Mutating a minibinder against phosphoheptose isomerase 1

The target is bacterial phosphoheptose isomerase 1.

Target sequence: MSDTAFAENYLSKLTELLPKLDREKLGQTIAKMREVRDNDKTIYICGNGGSASIASQMVVDIVKGASYQKKKRFKMIGLTDSMSTLSAYANDVGYDIVFLEPLKNFAVKGDMLITISGSGNSANVLRATEYANEIGVTTVGLTTGDGGKLKDLVDIPLTLPSNHMGHLEDSFFIMSHVLCYAFMEAD

Starting binder sequence: DRRRLKKELQMMVVRKTTELREAGRDDDADRLDRLMAELFKVMDENPDASDEEIKRRVREALAS

This is the structural model for those sequences.
Amino acid sequence: MSDTAFAENYLSKLTELLPKLDREKLGQTIAKMREVRDNDKTIYICGNGGSASIASQMVVDIVKGASYQKKKRFKMIGLTDSMSTLSAYANDVGYDIVFLEPLKNFAVKGDMLITISGSGNSANVLRATEYANEIGVTTVGLTTGDGGKLKDLVDIPLTLPSNHMGHLEDSFFIMSHVLCYAFMEAD
Amino acid sequence: DRRRLKKELQMMVVRKTTELREAGRDDDADRLDRLMAELFKVMDENPDASDEEIKRRVREALAS
């Protein structure tokens, strides 16, 4: 396969995947984000590796992009954005609790947690999600494949039927931008 | 409905496997994970099965 043919094949496969994104659940997520903002509640977001990068980008889009010069502003916290907090918990306690423990400091009923986990089986994501559910925080899960445990643990599952790691992350960014641009363009 | 039931069951699975692993019982937690994954597969493949039938199977799994 030539380099040009590879690029064409990659993009063609991604294009076939986009129609499978669940528009109804994306709409439900947008509506819940608006409710959280309008009730002065906080959105938390987390993920591991590349999903942490996507989470941090969404924080920028929402905290700055959807809030700057607006009467109603979002409160959003990325649970991986304090590297020192993350590393302290991971080094001193364990990686399974690195998202759960900060939620105990800040999260209250009516808040929202967005989790990004391709497998849907990352222990730190599952433990944070279980805690969020217990205290009345609305949970959203961006997953792929069969959605793992996370698909059935969250209030709103956004599961993409793909096992390709690149297309998975492409789609997570696309969904993140759909959610964010709803407030930057249509709100 | 079925979505509410699956969420309740998954909450119980996450709580119980966490408890088992903290007690050093990793093999028991792994066994429960595999058993519940199979039950969820059965639920997805049998959307018309009653909630009570599914709850009974979960109770049996957690009792072992």

All structures and binding outcomes here are computed predictions, and none comes from an experiment.

Q: What does E22A+D33N do to the starting binder, our first working design?

A: It is predicted to be strongly deleterious and is dropped. Binder E22, on helix 1, and D33, on helix 2, form salt bridges with target R127 and K149. The mutant loses both negative charges and has no reliable pose, suggesting that at least one bridge matters.

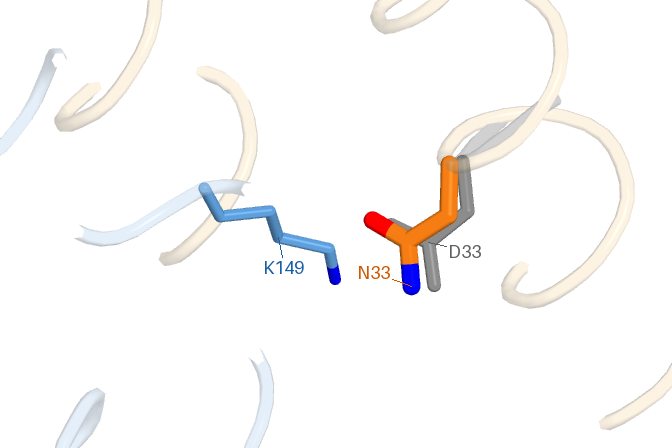
D33N overlaid on the working design's pose near target K149, with the old side chain gray, the new one orange and target residues blue. Dashes in these pictures mark polar contacts in a single prediction; some don't hold up in repeat predictions, and the text doesn't count them.

Q: How does T18A+D26H fare?

A: The pair is predicted to be neutral and is not kept. Alanine rests against target R127 as threonine does, so the hydroxyl seems dispensable. Binder position 26 makes no lasting contact either way.

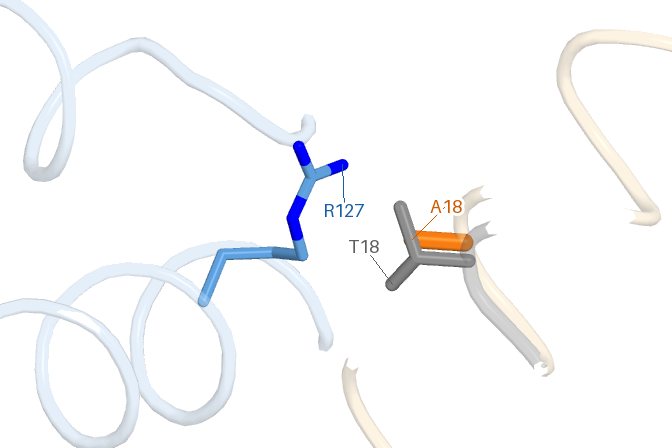
T18A beside target R127.

Q: What about K6H+E22Q?

A: By the model, this mutant is far less likely to bind, and it is discarded. Binder K6 and E22 pair with target D152 and R127, and their largely uncharged replacements leave no dependable pose. Glutamine is close to glutamate in shape, so the missing charges are a plausible cause.

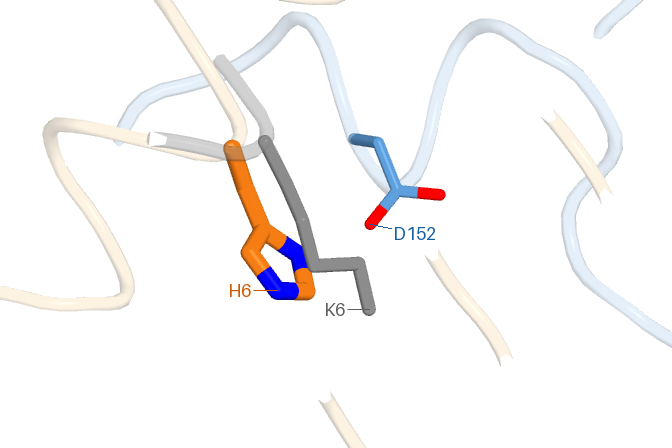
K6H beside target D152.

Q: What happens with Q10M+M11Y, in the middle of helix 1?

A: The change is predicted to be highly deleterious, so the working design stands. Binder Q10 hydrogen-bonds to the backbone of target K149, while M11 nestles among target E130, N133, E134 and L153. The mutant cannot be placed with confidence. A rigid tyrosine ring may not fit where flexible methionine does, though neither mutation is tested alone.

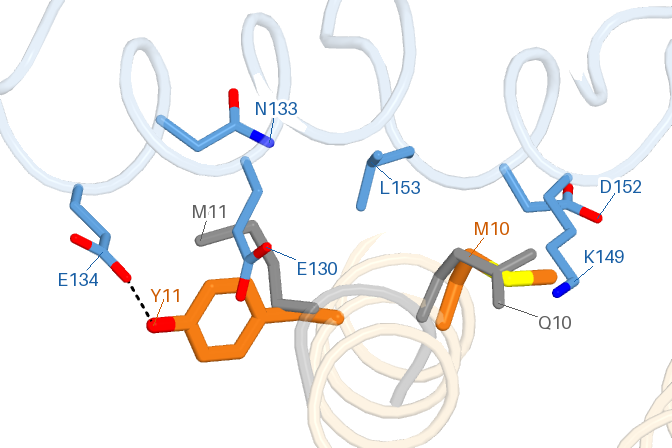
Q10M+M11Y with target E130, N133, E134, K149, D152 and L153.

Q: And R3G+K6R, near the start of that helix?

A: This mutant is much less likely to bind, by the model, and is set aside. Binder R3 hydrogen-bonds to the target backbone at K151 and V154, pairs with D152 and touches P157. Glycine offers none of these side-chain contacts and may loosen the helix, whereas K6R keeps its charge. There is no trustworthy pose to check this reading.

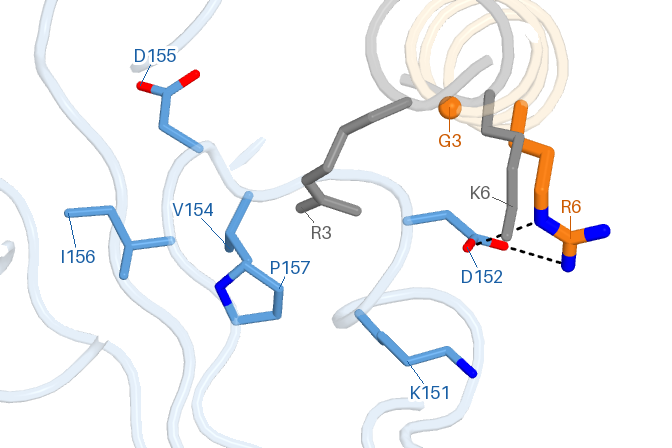
R3G+K6R with target K151, D152 and V154 through P157.

Q: What comes of R3H+E22D+D33S?

A: The trio is predicted to be deleterious and is not adopted. Binder H3 still touches target P157 and hydrogen-bonds to the backbone of V154 and D155. However, the shorter binder D22 loses target R127, and S33 offers target K149 only a hydrogen bond. Giving up salt bridges at all three positions at once may explain the decline.

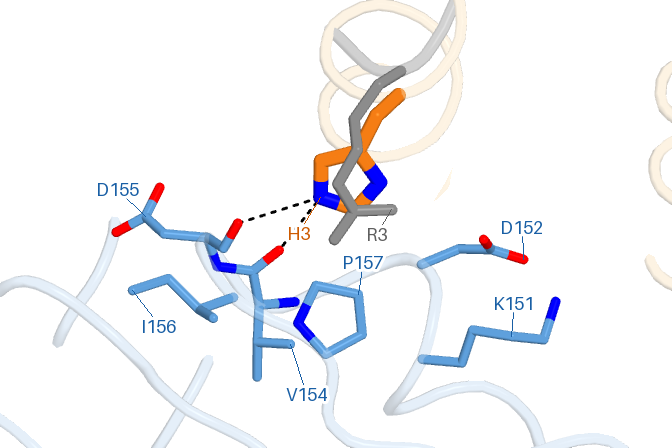
R3H with target K151, D152 and V154 through P157.

Q: How does Q10Y+R15H compare?

A: It is about as likely to bind, by the model, and the working design stays. Tyrosine lies against target K149, D152 and L153 without glutamine's backbone hydrogen bond. Binder position 15 trades a salt bridge with target E130 for a hydrogen bond to E134. Neither original bond appears essential.

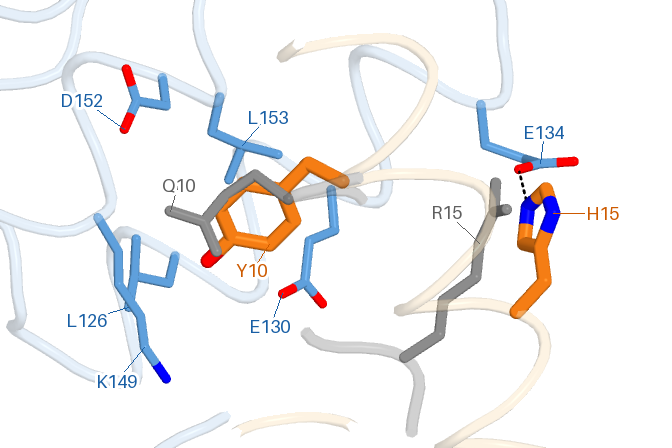
Q10Y+R15H with target L126, E130, E134, K149, D152 and L153.

Q: Where does K7N+R15F+E22W lead?

A: The combination is predicted to be severely deleterious and is rejected. Binder K7, R15 and E22 form salt bridges along helix 1 with target D155, E130 and R127. Their replacements are all uncharged, and no convincing pose emerges. Lost charge pairing, the bulk of two aromatic side chains, or both could be responsible.

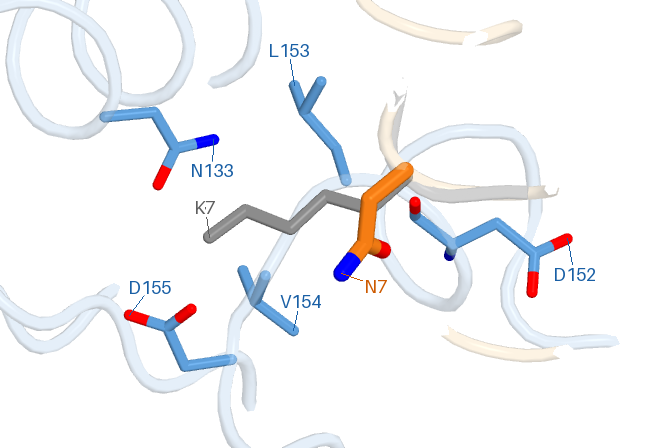
K7N overlaid on the working design's pose, with target N133 and D152 through D155.

Q: What is the effect of K6R+Q10M+R15Q+F40Y?

A: Together they are predicted to be neutral, and the mutant is not carried forward. Binder R6 keeps the salt bridge to target D152, and M10 and Y40 cover the same target residues as their predecessors. Binder Q15 hydrogen-bonds to target E130 and E134, perhaps making up for its lost charge.

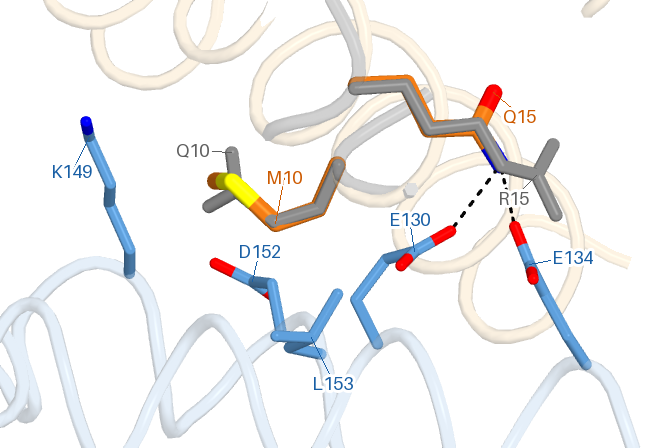
Q10M+R15Q with target E130, E134, K149, D152 and L153.

Q: How does the binder respond to M11R+R15H?

A: It becomes far less likely to bind, by the model, and the pair is dropped. The pose is too uncertain to read. Since R15H is tolerated alongside Q10Y, suspicion falls on M11R. Despite the nearby target acids E130 and E134, this spot beside target L153 may need methionine's nonpolar packing more than a positive charge.

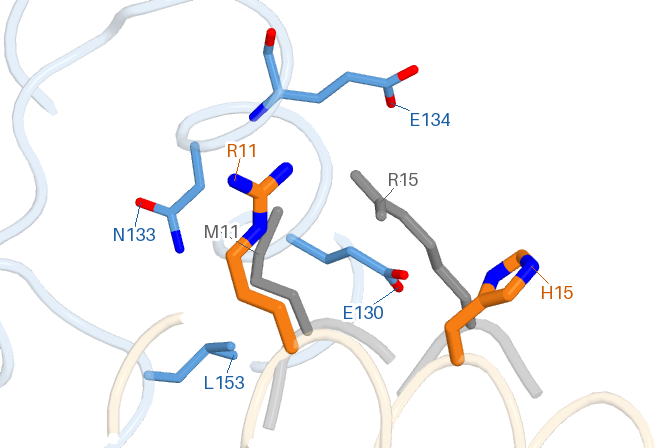
M11R+R15H with target E130, N133, E134 and L153.

Q: What about R3H+Q10M?

A: The pair is predicted to be beneficial, and this mutant becomes the working design. Binder H3 gives up arginine's bonds to target K151 and D152, but keeps P157 and hydrogen-bonds to the backbone of V154 and D155. Binder M10 loses glutamine's hydrogen bond while staying against target K149, D152 and L153, where a nonpolar chain may suit the leucine and the lysine's hydrocarbon stem. Each mutation has also appeared in mutants that bring no gain, so neither can take sole credit.

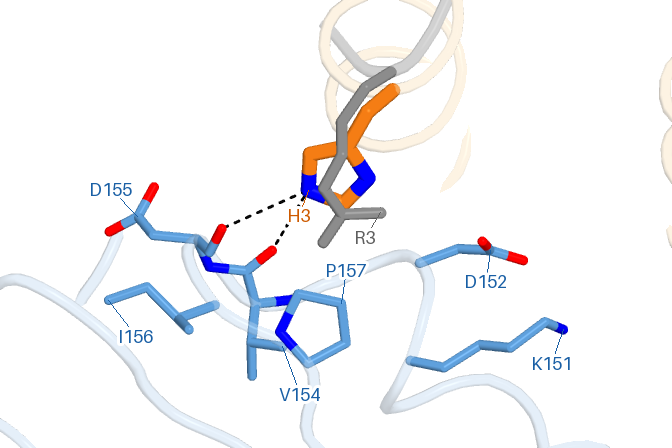
R3H with target K151, D152 and V154 through P157.

Q: What does V14N+R15L do to this working design?

A: It is predicted to be strongly deleterious and is not kept. Binder V14 supplies a nonpolar surface near target E130 and L153, and R15 pairs with target E130. Making the first polar and the second nonpolar leaves no reliable pose. Asparagine may be costly to bury, and leucine cannot hydrogen-bond as histidine and glutamine do at position 15.

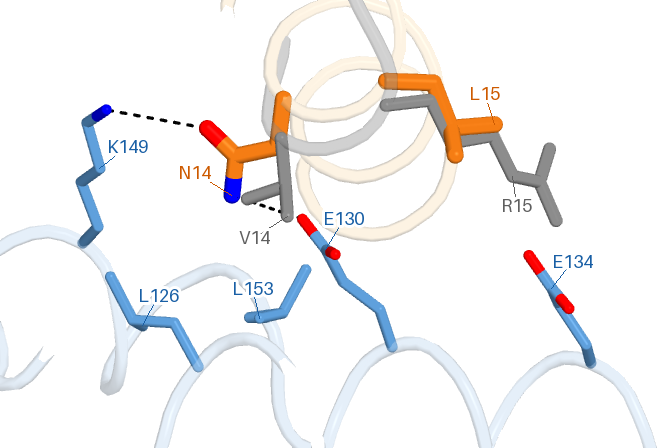
V14N+R15L with target L126, E130, E134, K149 and L153.

Q: How does T17I+M43F fare?

A: By the model, it is more likely to bind, and both mutations are kept. Neither binder position, on helices 1 and 2 respectively, touches the target consistently before or after. Binder D44 picks up a salt bridge with target K151, also seen in the starting design, but sits near the like-charged target D152. The contacts do not clearly explain the gain.

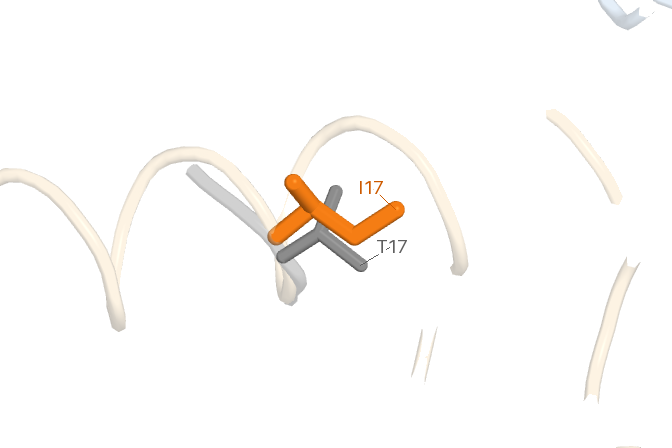
T17I, with no target residue close enough to draw.

Q: And T18A+E22D+M36I?

A: These are predicted to be beneficial and join the working design. Binder A18 still meets target R127, and this time D22 holds the salt bridge to it, perhaps helped by the smaller neighbor one turn away. Binder position 36 has no lasting target contact. Elsewhere, binder V14 gains packing with target L126, while R15 loses its packing with target E130. The individual contributions are unresolved.

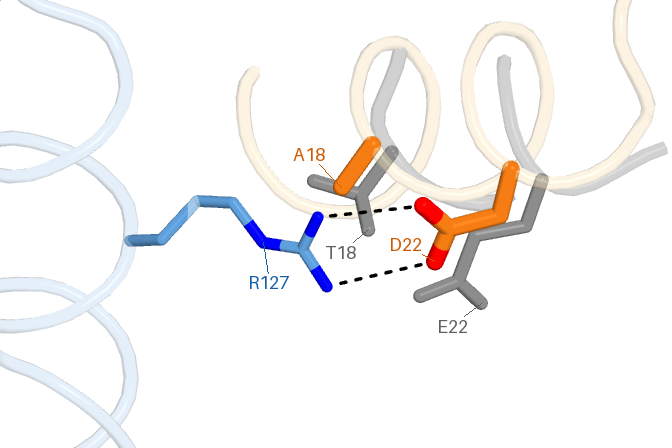
T18A+E22D beside target R127.

Q: What comes of R21E+D33S+A37D+I54F?

A: This mutant is more likely to bind, by the model, and takes over as the working design. Binder R21 only grazes target D96, whereas E21 forms a salt bridge with target R127, despite lying near that aspartate. Binder S33 keeps just a hydrogen bond to target K149, but D37 now supplies the salt bridge, and binder I17 also leans on that lysine. Binder F54, on helix 3, stays off the interface, and D44 loses its bridge to target K151. The added partners for R127 and K149 plausibly account for the gain.

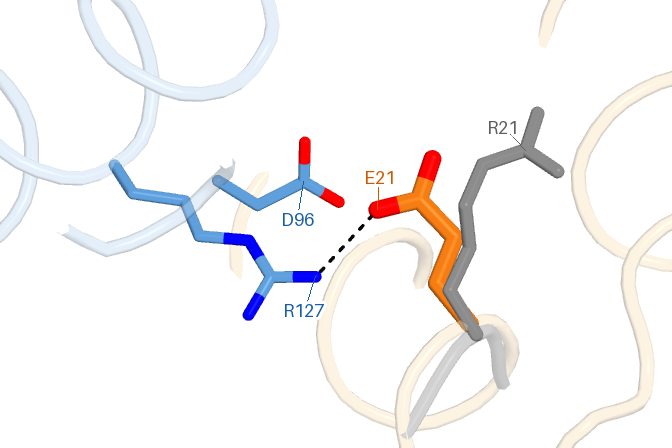
R21E with target D96 and R127.

Q: What is the effect of K7R+D22E?

A: The pair is predicted to be deleterious, so the working design stands. Binder R7 keeps the salt bridge to target D155 and adds hydrogen bonds to target N133 and the backbone of D152 and L153. Binder E22 still pairs with target R127. Packing is lost between binder position 7 and target V154, and between binder I17 and target K149, but the contacts give no clear reason for the decline.

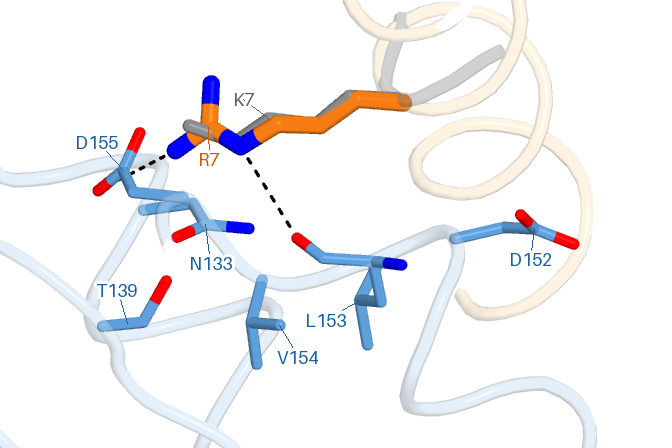
K7R with target N133, T139 and D152 through D155.

Q: Which design is best overall?

A: It is the starting binder with R3H+Q10M+T17I+T18A+R21E+E22D+D33S+M36I+A37D+M43F+I54F. By the model, it is far more likely to bind than the start, and its interface is predicted with confidence.

Final binder sequence: DRHRLKKELMMMVVRKIAELEDAGRDDDADRLSRLIDELFKVFDENPDASDEEFKRRVREALAS

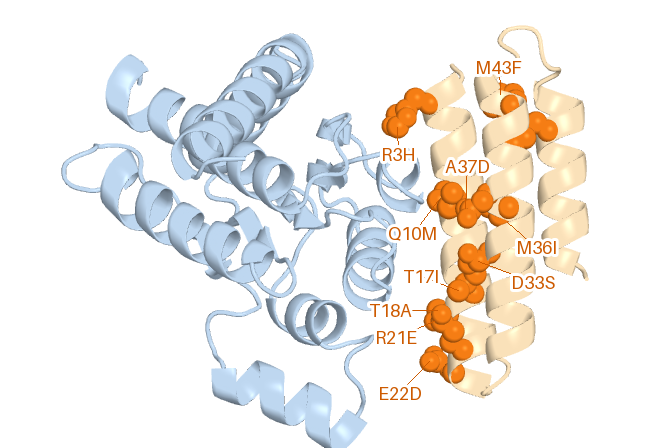
The final complex, with the target pale blue, the binder pale orange and side chains that differ from the start as orange spheres.

Q: What does this target want from a binder?

A: The predictions favor a helix with a nonpolar middle: binder M10, M11 and V14 around target L153. Toward one end they favor histidine at binder position 3, against the target backbone and P157, and lysines at 6 and 7 for target D152 and D155. Toward the other they favor a small residue at 18 and acids at 21 and 22 for target R127. Binder position 15 appears to need a positive charge or a hydrogen-bond donor for target E130 and E134. On helix 2, they favor an acid for target K149, with binder D37 beside S33 in the best design, and an aromatic ring at 40 against target D152.

The predictions argue against glycine at binder position 3, tyrosine or arginine at 11, asparagine at 14, nonpolar residues at 15 and uncharged ones at 22. Every mutant combines several changes, so these preferences remain inferences.